# Mutating a nanobody against an AraC effector-binding domain-containing protein

The target was a bacterial AraC effector-binding domain-containing protein, possibly a single domain of it.

Target sequence: MKNIEPFKIIEIATETTNDSGKAAQDLGKLWEKFFTENIIGKIPNKKSDEIYSIYTDYESNYKGKYTCVIGLKVDSLTDIPEDLVGREFKGGEYLKFIAKGEMPKAVQDTWQEIWAKDETLNRSYTADFEVYDEKSQLGENSEVEIFIAVS

Starting nanobody (VHH): QVQLVESGGGLVQAGGSLRLSCAASGRTFSIKAMGWFRQAQGKEREFVATIIVDDGKTYYTNSVKGRFTISRDDATNTVYLQMNSLKPEDTAIYYCAASRSSYYYSIFDKRAMAYWGQGTQVTVSS

Predicted starting complex, target first:
């Protein structure tokens, strides 16, 4: 169990579902946009260079619609670029999972575990996130932290 | 171990063309994506283009779409960047890079690149 303090994100986002591979397609396009439009270079007042992939605005649980967000933590939401969005996340109590191994399999396997345990984890479905940094790019030694909101 | 060697840079007038090459040698079977980054004076190194080894799919930063074409010769493990309709803002050091993964951020993020070339200067005069 880990308590996460409130944080601010400047980001791009899309709606998706886990049905029939739709999330993989939509996430792929969102990540492509993030880099091909140089979103990192547009974000002011960055707190760090960690990239956050956030899942929120759940209609129900993981089987329904939700919003995927990709962005960076920032100190302030006063200077939001025209084509980007600012969002505040209130934090709270989280379970931390660590996806270890070759990507994307390690992340995919970790989400399968989370979904298999969904009814026992007391998930609050507020906002869940993955954190990408230098540790996520070490081949078979890669690590990606996944944070699941709980109540 | 993989080495990447760029060539083809130089001085060119606005509207002109250049073709960059990047030859990969060594343990090249580990490479899953190859691409190009560029760094203008006083700026951070930025993504330009990448090609996925397994399926040949290509990606471009928006400012170069329609002007630049990345391609790969499988037999020689060489990637090319054909740069047409060059503009002064394309002036930069161009770096070849390679990733050991084709997962999302691994083909775009400079921090995900396992191997880098030494760079080749491209200067576009007005």
């Amino acid at each position: 169990m880990k308590n996460i303090e409130p944080f601010k994100i400047i980001e791009i986002a899309t709606e998706t579902t886990n049905d029939s591979g739709k999330a993989a397609q939509d996430l792929g396009k969102l990540w492509e946009k993030f880099f091909t439009e140089n979103i990192i270079g547009k974000i002011p007042n960055k707190k760090s260079d960690e990239i956050y992939s956030i899942y929120t605005d759940y209609e129900s649980n993981y089987k329904g619609k939700y919003t995927c967000v990709i962005g960076l933590k920032v100190d302030s939401l006063t200077d939001i670029p025209e084509d980007l969005v600012g969002r505040e996340f209130k934090g709270g109590e989280y379970l931390k999972f660590i996806a270890k191994g070759e990507m994307p399999k390690a992340v995919q396997d970790t989400w399968q575990e989370i979904w298999a345990k969904d009814e026992t984890l007391n998930r609050s479905y507020t906002a869940d996130f993955e954190v990408y940094d230098e540790k996520s790019q070490l081949g078979e030694n890669s690590e990606v932290e996944i944070f699941i909101a709980v109540s | 171990q993989v080495q990447l060697v760029e060539s083809g840079g130089g001085l060119v007038q606005a509207g002109g063309s250049l073709r960059l090459s990047c030859a990969a040698s060594g343990r090249t079977f580990s490479i899953k994506a190859m691409g190009w980054f560029r760094q203008a004076q006083g700026k951070e190194r930025e993504f330009v283009a990448t090609i996925i080894v397994d399926d040949g799919k290509t990606y471009y930063t928006n400012s170069v779409k329609g002007r630049f074409t990345i391609s790969r010769d499988d037999a020689t493990n060489t990637v090319y960047l054909q740069m047409n309709s060059l503009k002064p803002e394309d002036t930069a050091i161009y770096y070849c890079a390679a990733s050991r993964s084709s997962y999302y951020y691994s083909i775009f993020d400079k921090r995900a690149m396992a191997y880098w070339g030494q760079g080749t200067q491209v200067t576009v005069s007005s």

Residues are numbered sequentially along each chain, without an antibody numbering scheme. All structures and effects on binding were computed, and none was measured.

## The site

In the starting model, the binder's CDR3 covered the target's helical residues Trp31 and Phe35, along with Met103, Pro104 and Tyr132. Binder residues Tyr103, Tyr104, Tyr105 and Phe108 met this largely hydrophobic surface, while Arg111 and Ala112 reached the target's polar Asp49 and Gln137. Outside CDR3, binder Tyr59 lay against target Glu32, and framework residues Thr61 and Asn62 hydrogen-bonded to the backbone of target Thr36.

Each mutant was made from the best design so far and compared with it. Mutations always refer to the binder.

## Y103Q+Y105W+A112V

Y103Q+Y105W+A112V ranked far worse than the starting design. It removed a ring from beside target Met103 and Pro104, enlarged the ring facing Trp31 and Phe35, and added branching next to Gln137. The mutant could not be placed reliably on the target, so no single mutation could be blamed.

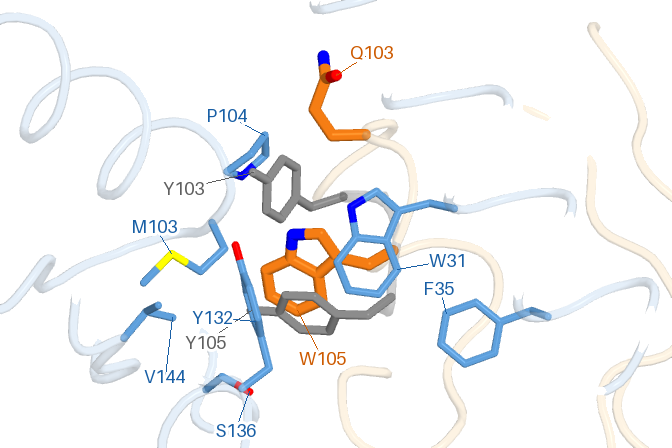
Y105W and Y103Q near target Trp31, Phe35, Met103, Pro104 and Tyr132, with old side chains in gray, new ones in orange and target residues in blue. Only one of the repeated predictions is pictured each time, with dashes for its possible hydrogen bonds; the text goes by what most predictions agree on, which may be fewer bonds.

## Y105K+F108Y

Predicted affinity fell with Y105K+F108Y. Binder Lys105 formed a salt bridge with target Glu130 and a hydrogen bond with Tyr132, but gave up the tyrosine's contact with Phe35. Binder Tyr108 packed as phenylalanine had, while elsewhere some polar contacts appeared and others were lost. The new bonds apparently did not make up for the broad nonpolar face of a ring at position 105.

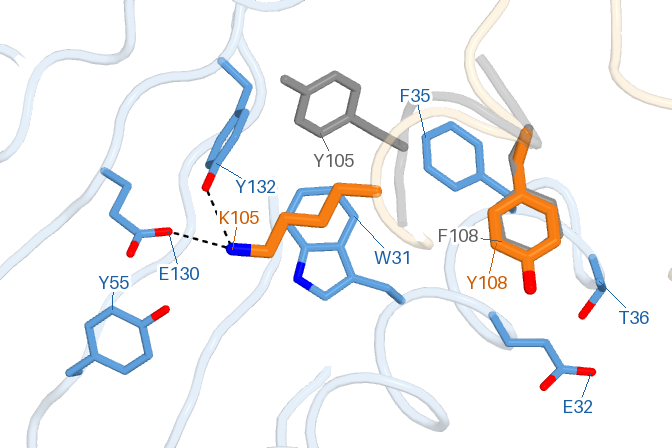
Y105K and F108Y beside target Trp31, Glu32, Phe35, Glu130 and Tyr132.

## Y103F+D109L+R111Y

The Y103F+D109L+R111Y mutant underperformed badly in silico, and its binding geometry was uncertain. Originally, binder Asp109 had rested on target Phe35, and binder Arg111 had bonded to the backbone of target Asp49. Replacing both charged residues may have disrupted this edge of the interface, although position 103 lost its hydroxyl at the same time.

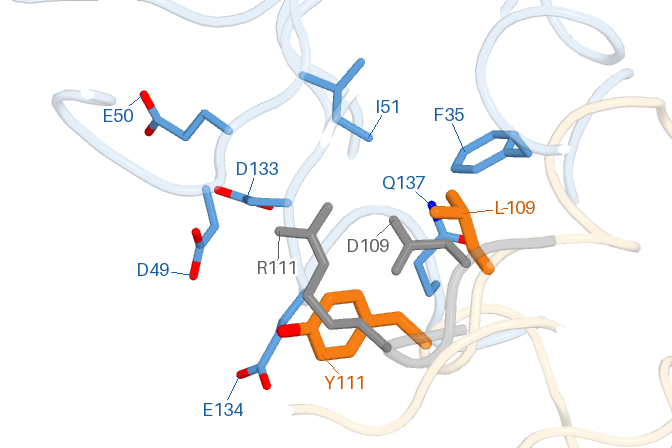
R111Y and D109L with target Phe35, Asp49, Ile51, Asp133 and Gln137.

## Y104I+D109L+R111F

Y104I+D109L+R111F was predicted to be very harmful, and it gave no dependable complex. A phenylalanine side chain cannot donate the hydrogen bond that binder Arg111 had made to target Asp49, and Y104I removed a ring from target Leu27, Gly28 and Trp31. Either loss, or the leucine at 109, could have mattered.

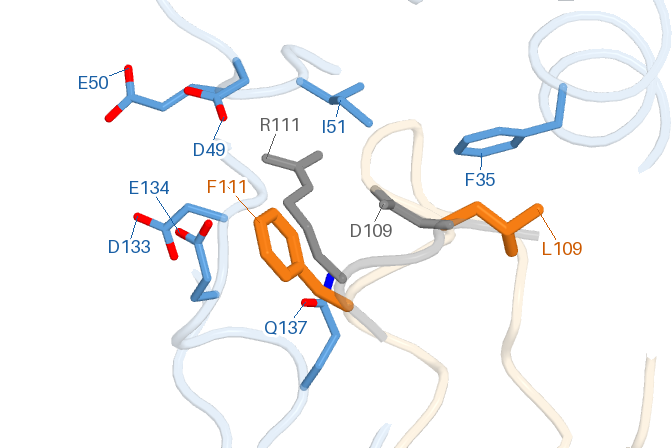
R111F and D109L, laid onto the earlier design's pose, near target Phe35, Asp49, Asp133 and Gln137.

## S106R

S106R alone sharply decreased predicted affinity. The small serine had only grazed target Gln137, whereas arginine reached Met103 and hydrogen-bonded to Ser142 and the Ser136 backbone. However, binder Tyr104 lost its bond to the backbone of target Ala24, and binder Ala112 lost contact with target Gln137. Accommodating the long side chain probably disturbed the rest of the loop.

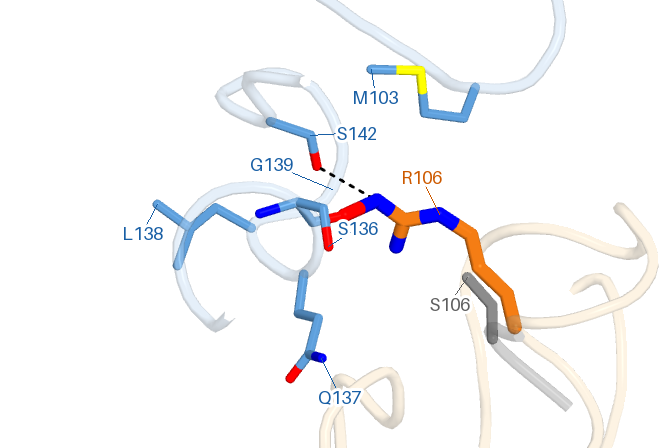
S106R among target Met103, Ser136, Gln137 and Ser142.

## F108Y

F108Y was predicted to be harmless, but it brought no gain and was not kept. Either ring lay against target Glu32 and Phe35, though the mutant lacked the bond from binder Tyr104 to target Ala24. This result pointed to Y105K as the likely liability in Y105K+F108Y.

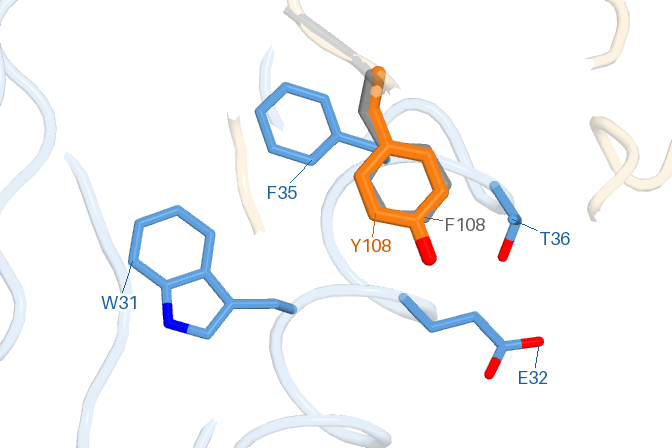
F108Y next to target Trp31, Glu32, Phe35 and Thr36.

## I52V+Y104N

I52V+Y104N ranked about level with the starting design, which remained the best so far. Position 52 in CDR2 had no consistent target contact with either side chain. Binder Asn104 still touched target Trp31, but lacked the tyrosine's packing against Leu27 and Gly28 and its bond to Ala24. Those additional contacts therefore seemed dispensable.

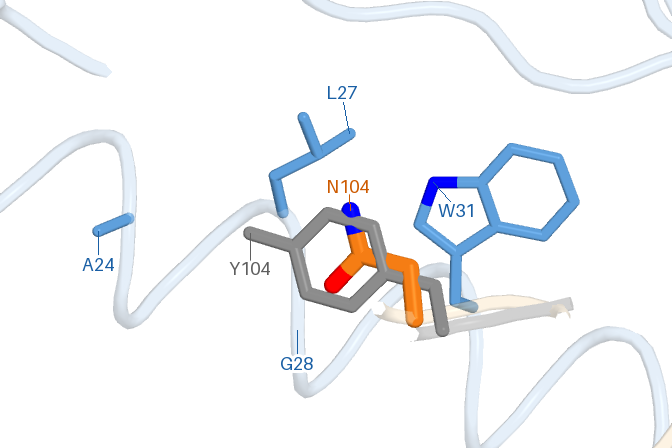
Y104N facing target Ala24, Leu27, Gly28 and Trp31.

## K32Y+D54S

Predicted affinity rose with K32Y+D54S, and this mutant became the best design so far. Neither binder position, 32 in CDR1 or 54 in CDR2, engaged the target steadily before or after, and binder Arg111 lost its packing against target Asp49. The contacts did not explain the gain. An indirect effect on loop shape was possible, from either mutation or both.

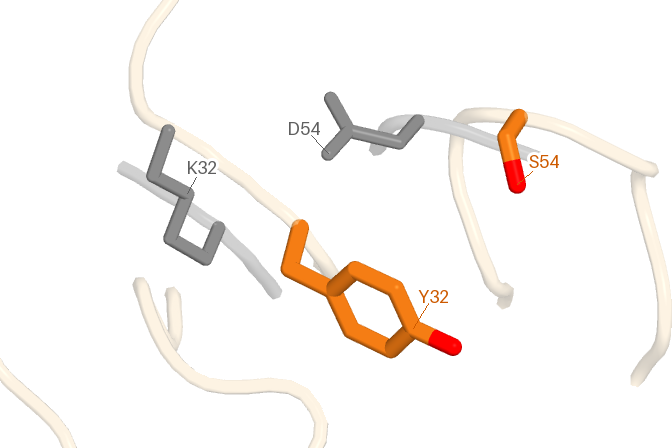
K32Y and D54S, with no target residue near enough to be drawn.

## I52V+Y103A+Y104N

I52V+Y103A+Y104N outperformed the best design so far in silico, and all three mutations were carried forward. In the parent, binder Tyr103 had contacted target Met103, Pro104, Val107 and Tyr132, hydrogen-bonding to the last. Alanine retained only the Met103 and Pro104 contacts. Binder Asn104 again touched just target Trp31, and binder Val52 stayed off the interface.

Smaller side chains may have let CDR3 settle with less strain. Because I52V+Y104N had been neutral, Y103A was a plausible contributor, but the background now included K32Y+D54S, so its effect was not isolated.

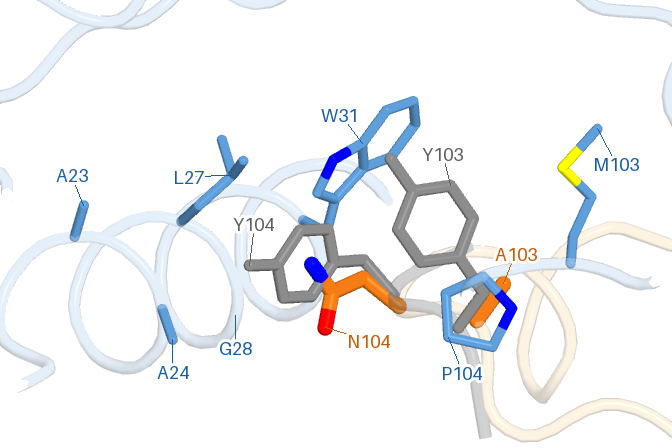
Y103A and Y104N with target Ala24, Leu27, Gly28, Trp31, Met103 and Pro104.

## Y59N

With Y59N, predicted affinity fell steeply. The CDR2 tyrosine had lain against target Glu32, while the shorter asparagine scarcely reached Glu32 or Thr36. A new salt bridge between binder Lys57 and target Glu32 did not compensate. Glutamate has a nonpolar stem as well as a charged tip, and covering that stem may have been the ring's contribution.

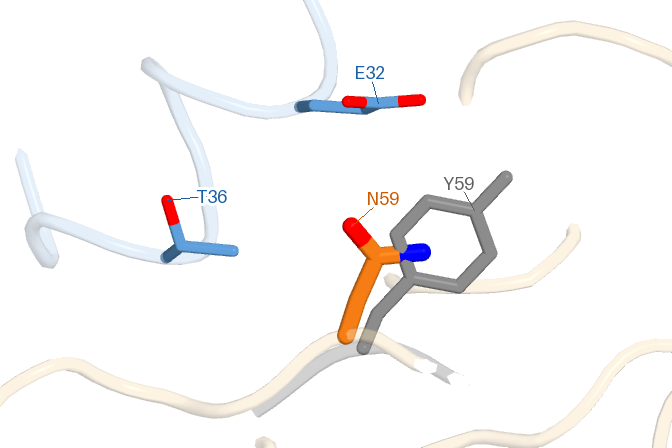
Y59N beside target Glu32 and Thr36.

## Y59F

Y59F left predicted affinity essentially unchanged, and the binder kept Tyr59. Phenylalanine preserved the packing against target Glu32. Together with Y59N, this suggested that the ring mattered and its hydroxyl was optional.

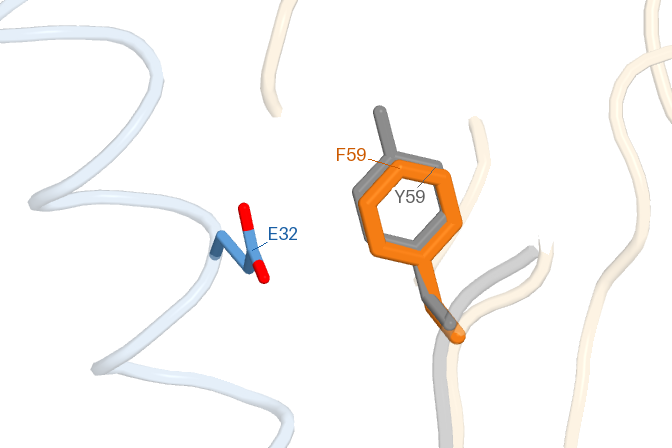
Y59F beside target Glu32.

## F108Y in the updated background

Tried again, F108Y ranked about the same as its parent and was not adopted. Contacts with target Glu32 and Phe35 persisted, and the hydroxyl gained no hydrogen bond to the target. Here too, the ring appeared to do the work.

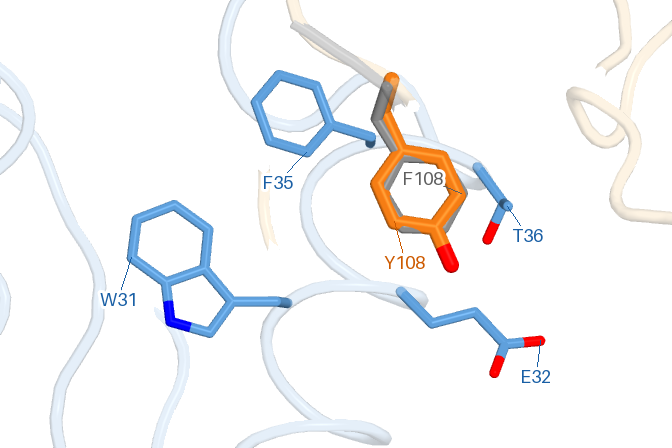
F108Y with target Trp31, Glu32, Phe35 and Thr36.

## A112V

A112V was predicted to be strongly harmful. Alanine had only brushed target Gln137 in the parent, whereas valine packed against it, and binder Arg111 gained a contact with target Ile51. Closer contact was thus no guarantee of a better design. The β-branched valine may have crowded this polar edge or strained the loop, and it may also have contributed to the result for Y103Q+Y105W+A112V.

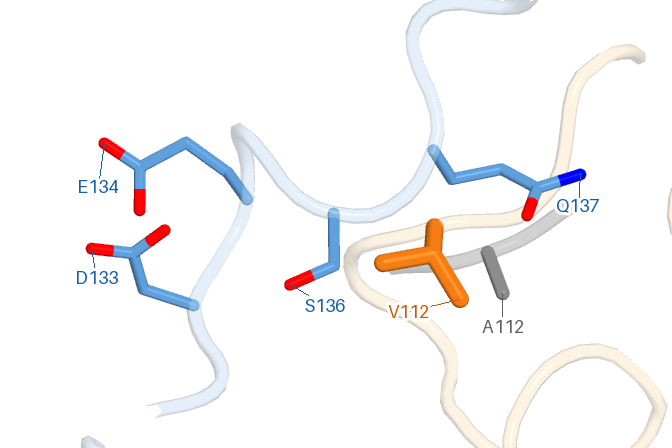
A112V near target Asp133, Glu134, Ser136 and Gln137.

## N104F+R111Y

N104F+R111Y underperformed by a wide margin in silico. Binder Phe104 extended beyond target Trp31 to Ala24, Leu27 and Gly28, much as the original tyrosine had. Binder Tyr111 lay against target Gln137, and the arginine's hydrogen bond to the Asp49 backbone was gone. Since a ring at 104 had been tolerated earlier, R111Y was the likelier cause, though it was not tested alone.

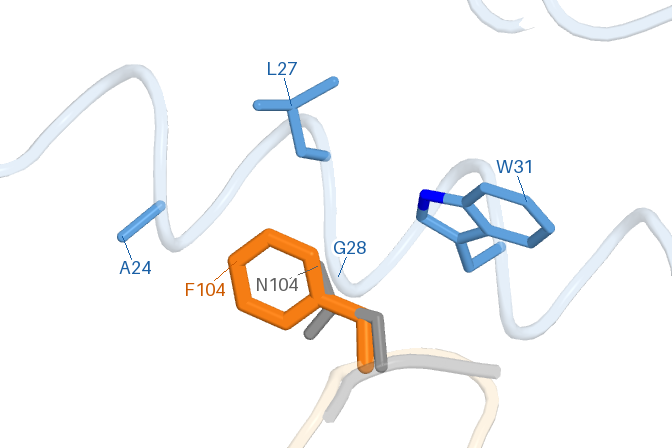
N104F facing target Ala24, Leu27, Gly28 and Trp31.

## Y105R

Y105R caused a large decrease in predicted affinity. Binder Tyr105 had sat among target Trp31, Phe35, Tyr132 and Gln137 and bonded to the Ser136 backbone. Arginine still touched the aromatic residues and bonded to Ser136, but lost Gln137. As with lysine, a flexible, charged chain seemed a poor substitute for a rigid ring, perhaps because taking a charge out of water is costly.

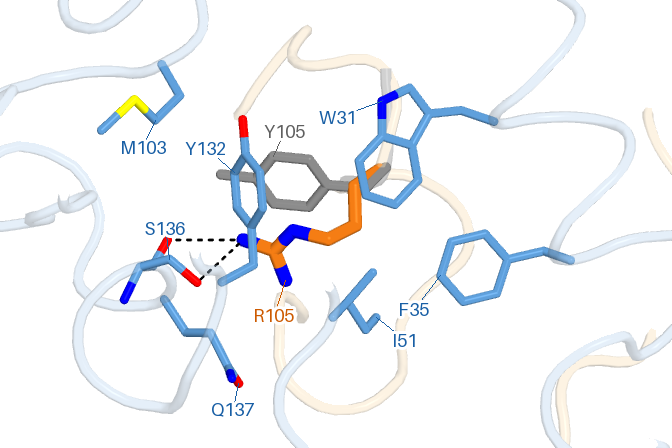
Y105R among target Trp31, Phe35, Tyr132, Ser136 and Gln137.

## N104L+A112L

N104L+A112L ranked far worse, and the modelled complex was too uncertain for its contacts to be read. The leucines replaced an asparagine beside target Trp31 and an alanine near target Gln137. The outcome agreed with A112V in suggesting little room at binder position 112, but an effect of N104L could not be excluded.

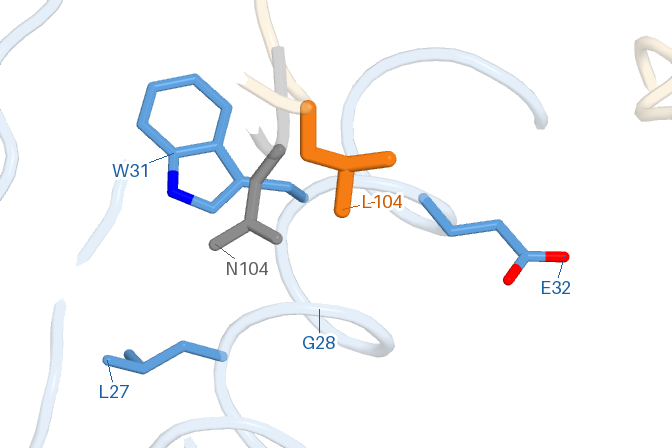
N104L near target Leu27, Gly28, Trp31 and Glu32.

## I107P

I107P was predicted to be helpful and was kept. Neither isoleucine nor proline at this CDR3 position made a lasting contact with the target. Nearby, however, binder Asp109 gained a hydrogen bond to target Gln137, and binder Arg111 came to rest against target Asp133. Proline restricts backbone rotation, so it may have favored a loop shape that presented these neighbors well.

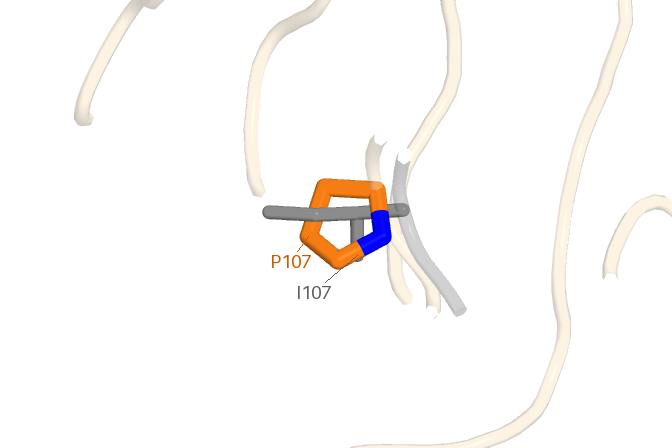
I107P, with no target residue close enough to be shown.

## The resulting design

The overall best design carried K32Y+I52V+D54S+Y103A+Y104N+I107P. It ranked far better than the starting nanobody, and its interface was predicted with confidence.

Final sequence: QVQLVESGGGLVQAGGSLRLSCAASGRTFSIYAMGWFRQAQGKEREFVATIVVSDGKTYYTNSVKGRFTISRDDATNTVYLQMNSLKPEDTAIYYCAASRSSANYSPFDKRAMAYWGQGTQVTVSS

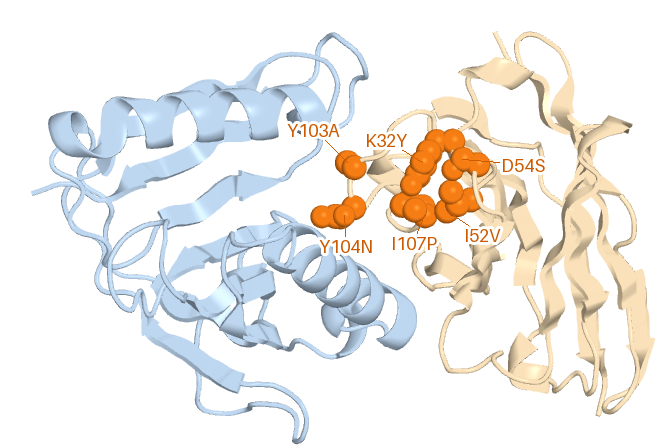
The whole final complex, with the target in pale blue, the binder in pale orange and side chains that differ from the start as orange spheres.

## What the predictions favored

The predictions favored aromatic rings at the core of the interface: binder Tyr105 against target Trp31, Phe35 and Tyr132, position 108 against target Glu32 and Phe35, and position 59 against target Glu32. Tyrosine and phenylalanine served about equally at 59 and 108. Framework residues Phe47, Thr61 and Asn62 met target Thr36, but were never varied.

Around this core, the best design had compact CDR3 residues, with Ala103 on target Met103 and Pro104, Asn104 on target Trp31, and Pro107 probably shaping the loop. At the polar edge, binder Asp109 and the Ala112 backbone bonded to target Gln137, while binder Arg111 bonded to the backbone of target Asp49. Every mutant that replaced Asp109 or Arg111 ranked far worse, though each carried other mutations too.

The predictions argued against a positive charge at binder position 105, arginine at 106, loss of the ring at 59 and added bulk at 112. They also favored looking beyond direct contacts, since some gains came from positions with no steady hold on the target.